Designing a Minibinder Against a Betaproteobacterial Acyl-CoA Thioesterase

The edge of a β strand poses a double chemical problem. Its backbone offers hydrogen bonds to a partner held in the right register, while the surrounding side chains mix aromatic surface with charges that are costly to bury. The target here, an acyl-CoA thioesterase from Betaproteobacteria, presents such an edge to a 91-residue minibinder. All structures and effects on binding are computed by a model rather than measured.

Target sequence: MPRGLFISHYPIRFSHTDMAGIVYYPNFFDMFQTVVEDWFDHWLGIRYATLISERKVALPSVRAACDFLSPARIGDTLDLTVRLDKIGRTSIAIRIDGAVRGAPSLRGEVVLVTLSLETFKSIPIPADIAARLEDYRNSTSSNSPATGGDSNVN

Starting binder sequence: SSEELKEILEEDGSPGLIKYDGIVKVFYALITEEGNLRAFELLIPSDISEEEAEEIMEEIDRKIREKGGILESSEEFEKIAREVFEEFKKR

Predicted complex (target, then binder):
Amino acid sequence: MPRGLFISHYPIRFSHTDMAGIVYYPNFFDMFQTVVEDWFDHWLGIRYATLISERKVALPSVRAACDFLSPARIGDTLDLTVRLDKIGRTSIAIRIDGAVRGAPSLRGEVVLVTLSLETFKSIPIPADIAARLEDYRNSTSSNSPATGGDSNVN
Amino acid sequence: SSEELKEILEEDGSPGLIKYDGIVKVFYALITEEGNLRAFELLIPSDISEEEAEEIMEEIDRKIREKGGILESSEEFEKIAREVFEEFKKR
């Protein structure tokens, strides 16, 4: 049975905001890192911390961009959906779409590179990670809303 | 609003740079024609001083302004930032 897209429900706290109560924009990139780590842990089934500490492999974000379509404020819950755009030989491109109460709030793009912590060079994506990424891609390309026979598909 | 976003950029700074051992994280943000905040993040292998960091940030901002203050993609940002880092490497 196909699984749904990974969604992180991220409550905006005071520590994420500037003095005006609006999220300070570099914190969104930190949120993206958290979402990626949770995606690995909870959907891909690969503990991110063990990947670094035991396998000596990291997936740093080497570049990212984000369009902020409306401000996210303290007290909001930001629903961050991970979409897999591309699985390269050494890199992974994802999109992170953020919504507050169903309304689009942000559109982010992140490029991750698989990096050996032994050599500090990019490496091919390990086979087990690649297989889990393919599972995610297959689930999302065949995925329909699994949460309850919703007629919103047309 | 556009005014709120401009105030945020003034208080939080743009561009920004964080140094790690042998790696630099660069931030940049601009306001789109639609009035939305567009932000970028980039990792560059480099070992720079505090003085160089300030000069690099100013030069990145200058080059982006020369192109009309418009960046459509992270690839575009990366190209500009890497050009600046390479220019400073030659000094």

In the starting design, the binder's third strand pairs with the target backbone at V62, A64, C66 and F68. Its second strand faces target Y25, P26 and F29, its first helix lies near target I22 and R73, and its third helix meets target R63. Each candidate carries substitutions in the binder and is compared with the baseline, the best design so far.

1. The substitutions are L to F at position 37, in the third strand, and S to L at position 74, in the third helix. L37 packs against target Y25 and F68, and S74 hydrogen-bonds to target R63. The candidate ranks worse and is set aside. F37 keeps the old contacts. L74 reaches target A64 and A65 but cannot hydrogen-bond to R63, which also loses its salt bridge with binder E75. Poorer polar support for that arginine may be the cost.

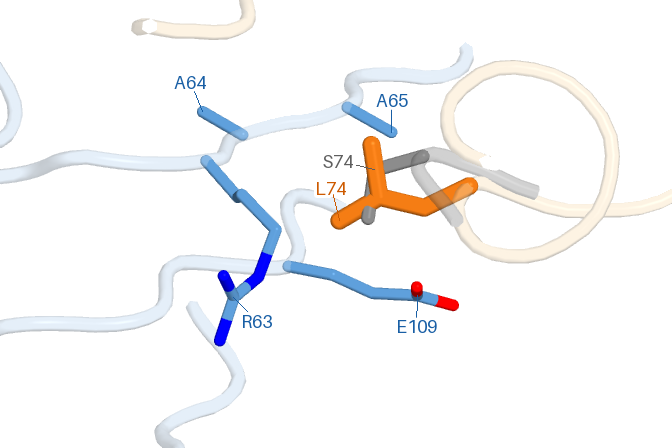
S to L at position 74 near target R63, A64 and A65, with the old side chain gray, the new one orange and target residues blue. Each close-up shows one of several predicted models, with close polar atoms joined by dashes; a bond that most other predictions lack is treated as absent in the text.

2. N to L at position 36 alters a strand residue resting on target L69, and E to N at position 75 alters a helix residue salt-bridged to target R63. Predicted binding is about the same, so the baseline stays. L36 still meets L69, while N75 only grazes R63. The lost bridge may be dispensable because binder E78 offers another.

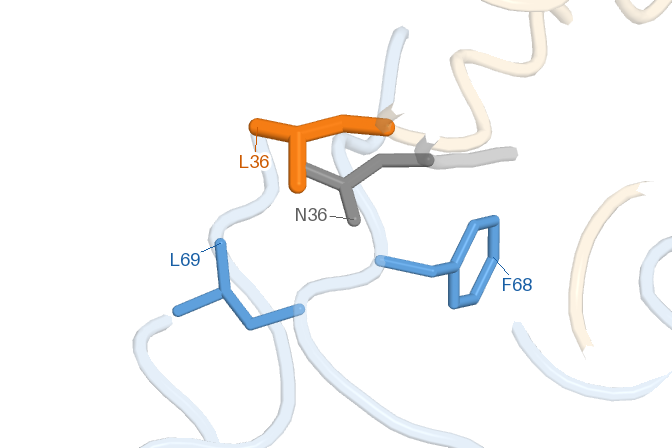
N to L at position 36 beside target F68 and L69.

3. This candidate combines F to A at position 27, N to P at position 36 and E to Y at position 41. F27, in the second strand, covers target P26 and F29; N36 touches target L69; and E41, in the third strand, lies against target F29. The combination is predicted to diminish binding sharply and is dropped. No reliable pose emerges, so the causes could include the lost ring, the proline or the bulky tyrosine.

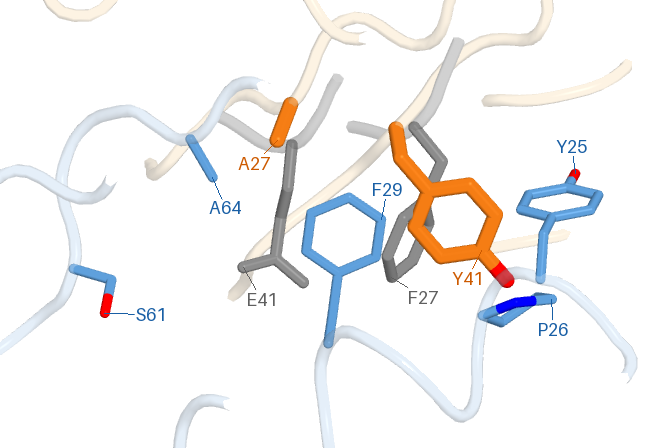
E to Y at position 41 and F to A at position 27, with target Y25, P26, F29 and A64.

4. Next come F to M at position 40, E to N at position 41 and S to D at position 74. The old residues contact target A65, F29 and R63, respectively. The candidate ranks far worse and is discarded. M40 keeps A65, and N41 hydrogen-bonds to the target backbone at A64, but both position 41 and binder F27 lose target F29. D74 bridges to R63 while approaching the like charge of target E109. Uncovering F29 and adding repulsion are plausible penalties.

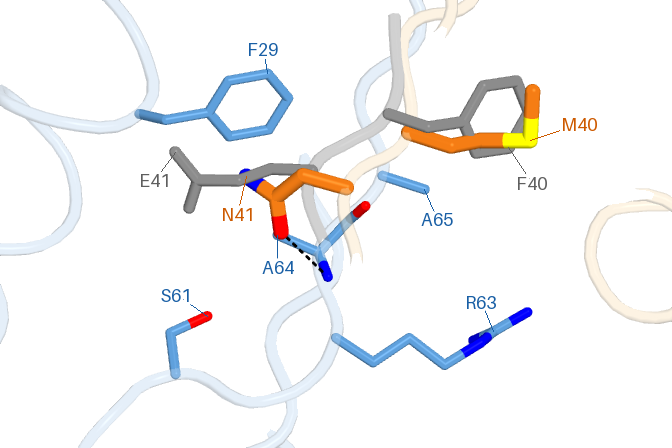
E to N at position 41 and F to M at position 40, near target F29, A64 and A65.

5. E to A at position 4 and R to H at position 38 each replace a salt-bridge partner: E4, in the first helix, pairs with target R73, and R38, in the third strand, with target D67. The pair is expected to hurt greatly, and the baseline stands. The complex cannot be placed with confidence. Histidine, shorter than arginine and mostly neutral, may serve D67 poorly, although its effect is not isolated.

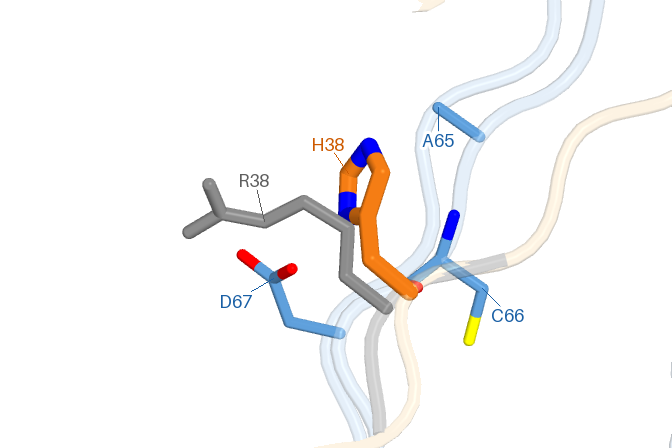
R to H at position 38 opposite target A65, C66 and D67.

6. The changes are A to P at position 39 and E to N at position 78. A39 sits against target Y25 and F29 and pairs with the backbone of target C66, while E78, in the third helix, bridges to target R63. Ranking far worse, the candidate is rejected. It has no dependable pose. Proline lacks an amide hydrogen and probably disrupts the strand pairing, and N78 gives up a charge as well.

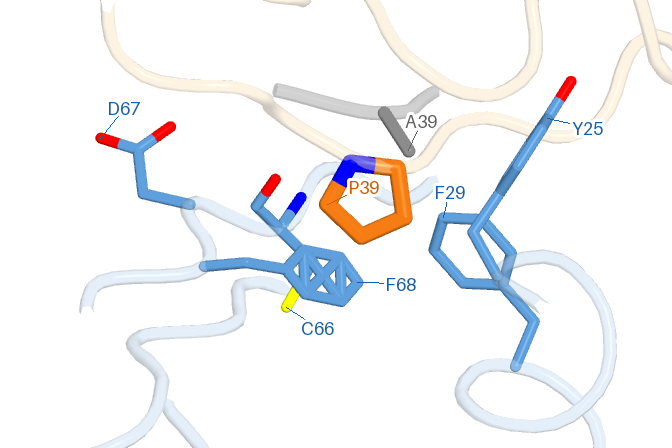
A to P at position 39, overlaid on the baseline's pose near target Y25, F29 and C66.

7. S to A at position 14 affects a loop residue that brushes target Y25, and E to V at position 78 replaces the glutamate paired with target R63. These are predicted to diminish binding and are not kept. A14 remains peripheral, and V78 touches R63 without balancing its charge. That loss may matter, as may the separation of binder I8 from target I22.

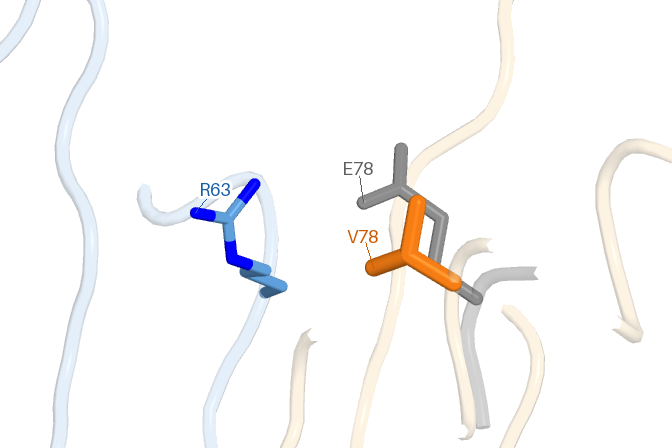
E to V at position 78 beside target R63.

8. R to A at position 38 accompanies E to Y at position 41. R38 bridges to target D67, and E41 packs against target F29. The candidate ranks far worse and goes no further. Again the pose is uncertain. The results so far are consistent with a need for R38, a lack of room for Y41, or both.

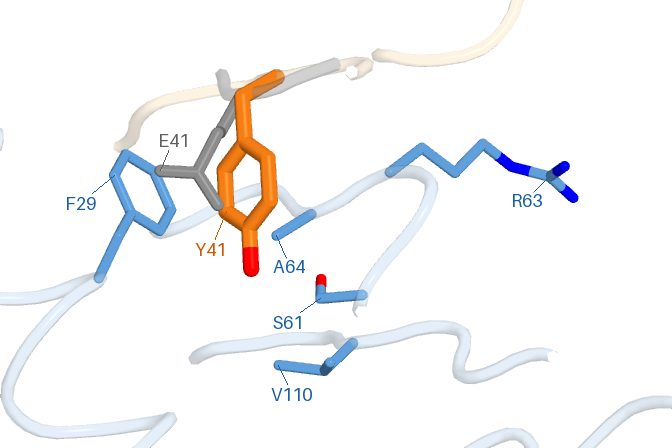
E to Y at position 41, overlaid on the baseline's pose near target F29, S61 and A64.

9. This candidate has I to K at position 18 and E to M at position 41. I18, in the first strand, has no steady target contact; E41 lies on target F29 and pairs with the backbone of target A64. The pair is predicted to boost binding and becomes the baseline. M41 keeps the pairing and packs against target F29, S61 and A64, where a flexible, uncharged chain plausibly fits better than a carboxylate. K18 makes no steady contact here, but binder K25 gains a salt bridge to target D30.

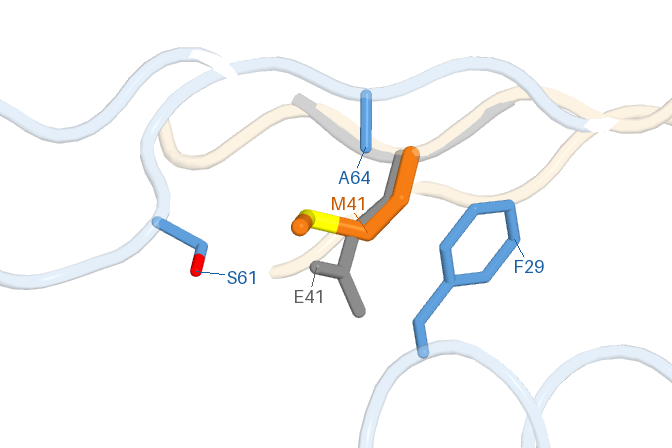
E to M at position 41 among target F29, S61 and A64.

10. The substitutions are E to L at position 11, Y to R at position 28 and M to L at position 41. E11, in the first helix, is near the like charge of target D18; Y28, in the second strand, skims target Y25; and M41 contacts target F29, S61 and A64. Together they are expected to hurt badly, so none is retained. L11 has no steady contact, R28 stays marginal and L41 loses S61. The K25 bridge to target D30 also disappears. Branched leucine may fit less well than methionine, though the other changes could be responsible.

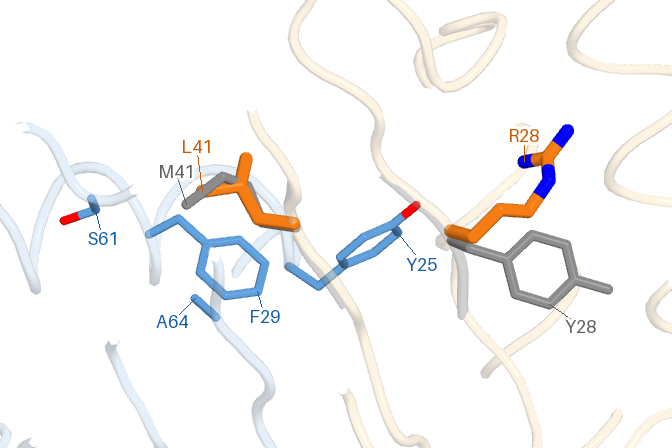
M to L at position 41 and Y to R at position 28, with target Y25, F29, S61 and A64.

11. In the first helix, E to F at position 4 joins L to F at position 5. E4 touches target P71 and bridges to target R73, while L5 rests on target S70 and P71. The candidate ranks better and is the new baseline. F4 trades the bridge for contact with target I22, and F5 spreads across target F68, L69, S70 and P71. Broader nonpolar burial probably accounts for the gain.

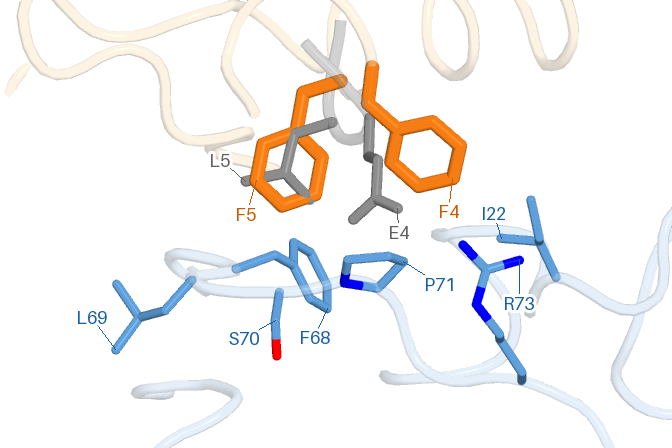
L to F at position 5 and E to F at position 4, near target I22, F68, P71 and R73.

12. F to Y at position 27 is paired with N to Y at position 36. F27 covers target Y25, P26 and F29, and N36 touches target L69. The ranking barely moves, and the baseline holds. Each tyrosine keeps its predecessor's partners, suggesting that the ring matters more at position 27 than an added hydroxyl.

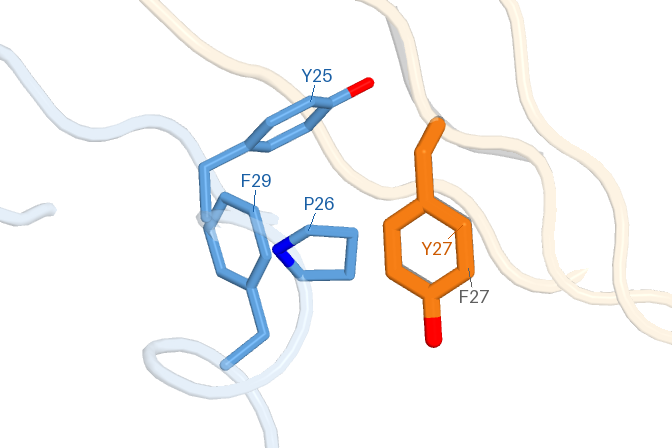
F to Y at position 27 against target Y25, P26 and F29.

13. Here G to N at position 16, a first-strand residue grazing target Y25, accompanies N to Y at position 36, beside target L69. No appreciable change in binding is predicted, and neither is adopted. N16 adds a hydrogen bond to Y25, while Y36 stays on L69. The new bond may only repay the cost of displacing water.

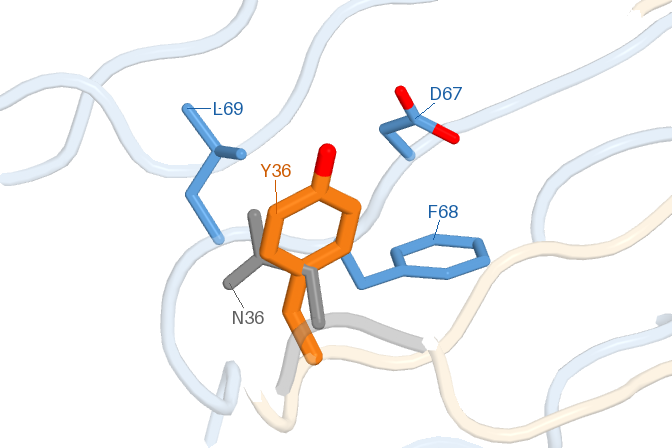
N to Y at position 36 near target D67, F68 and L69.

14. The changes are F to E at position 4, E to P at position 33 and N to H at position 36. F4 touches target I22 and P71, E33 lies in a loop without steady contact, and N36 meets target L69. The candidate ranks about level, leaving the baseline in place. E4 regains target R73, P33 stays clear and H36 keeps L69. Since F4 appears expendable, F5 probably supplied most of the gain in candidate 11.

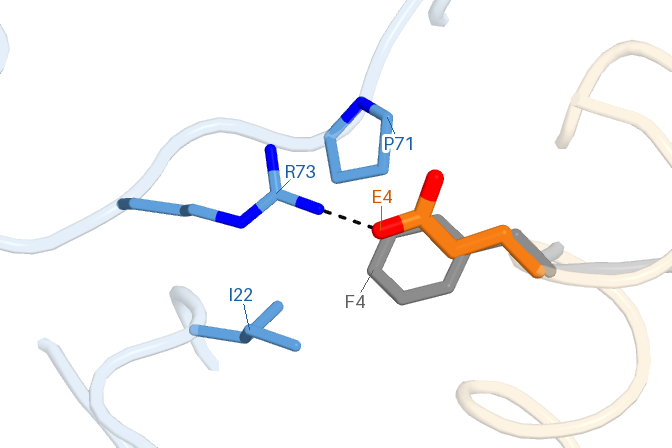
F to E at position 4 near target I22, P71 and R73.

15. A to V at position 29 enlarges a second-strand residue against target Y25, and S to N at position 74 enlarges one hydrogen-bonded to target R63. Binding is predicted to diminish greatly, and both are abandoned. V29 still touches Y25, but N74 leaves R63 for target A65, and binder F5 loses target L69, S70 and P71. Extra bulk at either position may shift the whole binder.

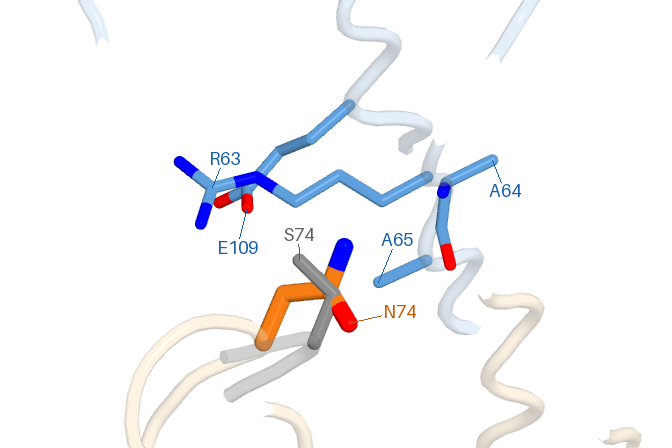
S to N at position 74 near target R63, A65 and E109.

16. This candidate combines F to E at position 4, P to I at position 15 and L to R at position 43. F4 touches target I22 and P71; P15, in the first strand, has no steady contact; and L43, in the third, pairs with target V62. The set is expected to help and becomes the baseline. E4 bridges to target R73, and R43 keeps V62 while reaching target P60. I15 scarcely meets target Y25, but that residue now hydrogen-bonds to the backbone of binder S14 and Y28 instead of G13. Longer reach and a reshaped backbone may both contribute.

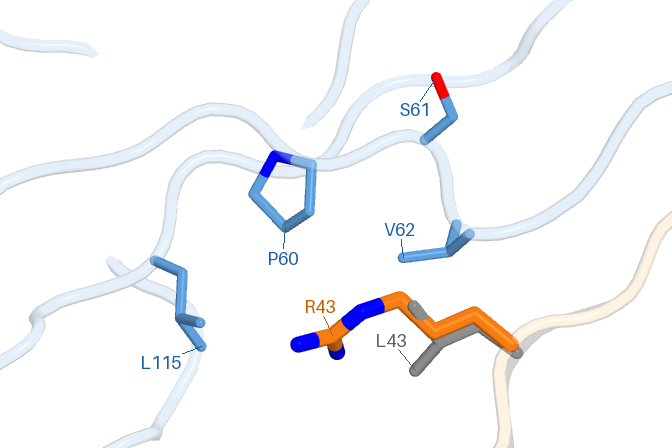
L to R at position 43 beside target P60, S61 and V62.

17. In the second strand, K to I at position 25 comes with A to G at position 29. K25 bridges to target D30, and A29 packs against target Y25. The candidate ranks worse and is not carried forward. I25 has no steady contact, while G29 exchanges packing for a backbone hydrogen bond to Y25. Losing the charge, the methyl group or both likely explains the decline.

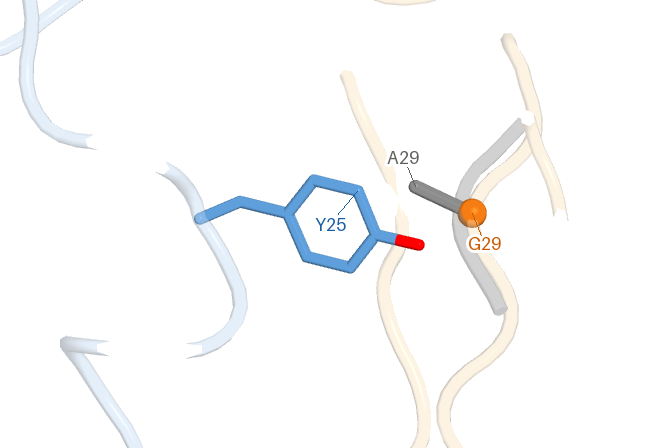
A to G at position 29 beside target Y25.

18. F to Y at position 27 and N to Y at position 36 are tried on the current baseline, where F27 covers target Y25, P26 and F29, and N36 touches target F68 and L69. Predicted binding is essentially unchanged, and the baseline remains. Y27 keeps the packing without the backbone hydrogen bond to Y25, and Y36 keeps only L69. Both positions again appear to tolerate tyrosine.

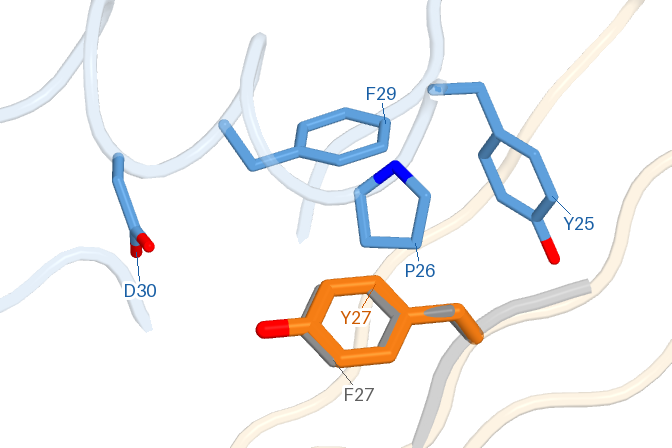
F to Y at position 27 with target Y25, P26, F29 and D30.

The best design is candidate 16, which ranks far better than the start and has a confidently predicted interface. It carries F5, I15, K18, M41 and R43, with position 4 back at its original glutamate. In this model, binder K18 joins K25 in bridging to target D30.

Final binder sequence: SSEEFKEILEEDGSIGLKKYDGIVKVFYALITEEGNLRAFMLRIPSDISEEEAEEIMEEIDRKIREKGGILESSEEFEKIAREVFEEFKKR

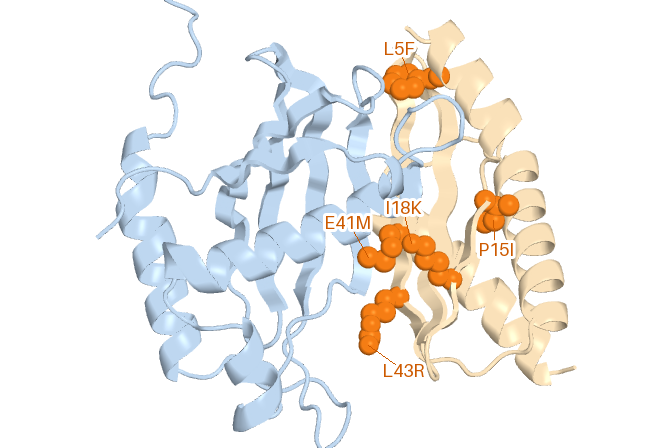
The final complex, with the target pale blue, the binder pale orange and side chains that differ from the start as orange spheres.

The predictions favor a binder whose positions 37, 39, 41 and 43 pair with the target's strand edge, with nonpolar side chains covering the surface alongside. They favor methionine at 41 and an aromatic ring at 27 against target F29, phenylalanine at 5 over target F68 to P71, and alanine at 29 against target Y25. Arginine at 43 adds reach toward target P60. Around this core they favor complementary polar groups: arginine at 38 for target D67, lysines at 18 and 25 for target D30, and serine at 74 with glutamate at 78 for target R63. Positions 4, 36 and 75 appear more forgiving.

Because substitutions were tested in groups, these preferences remain inferences. The predictions argue against proline in the pairing strand, tyrosine, asparagine or leucine at 41, larger residues at 74, either adding or removing bulk at 29, and loss of charge at 25, 38 or 78.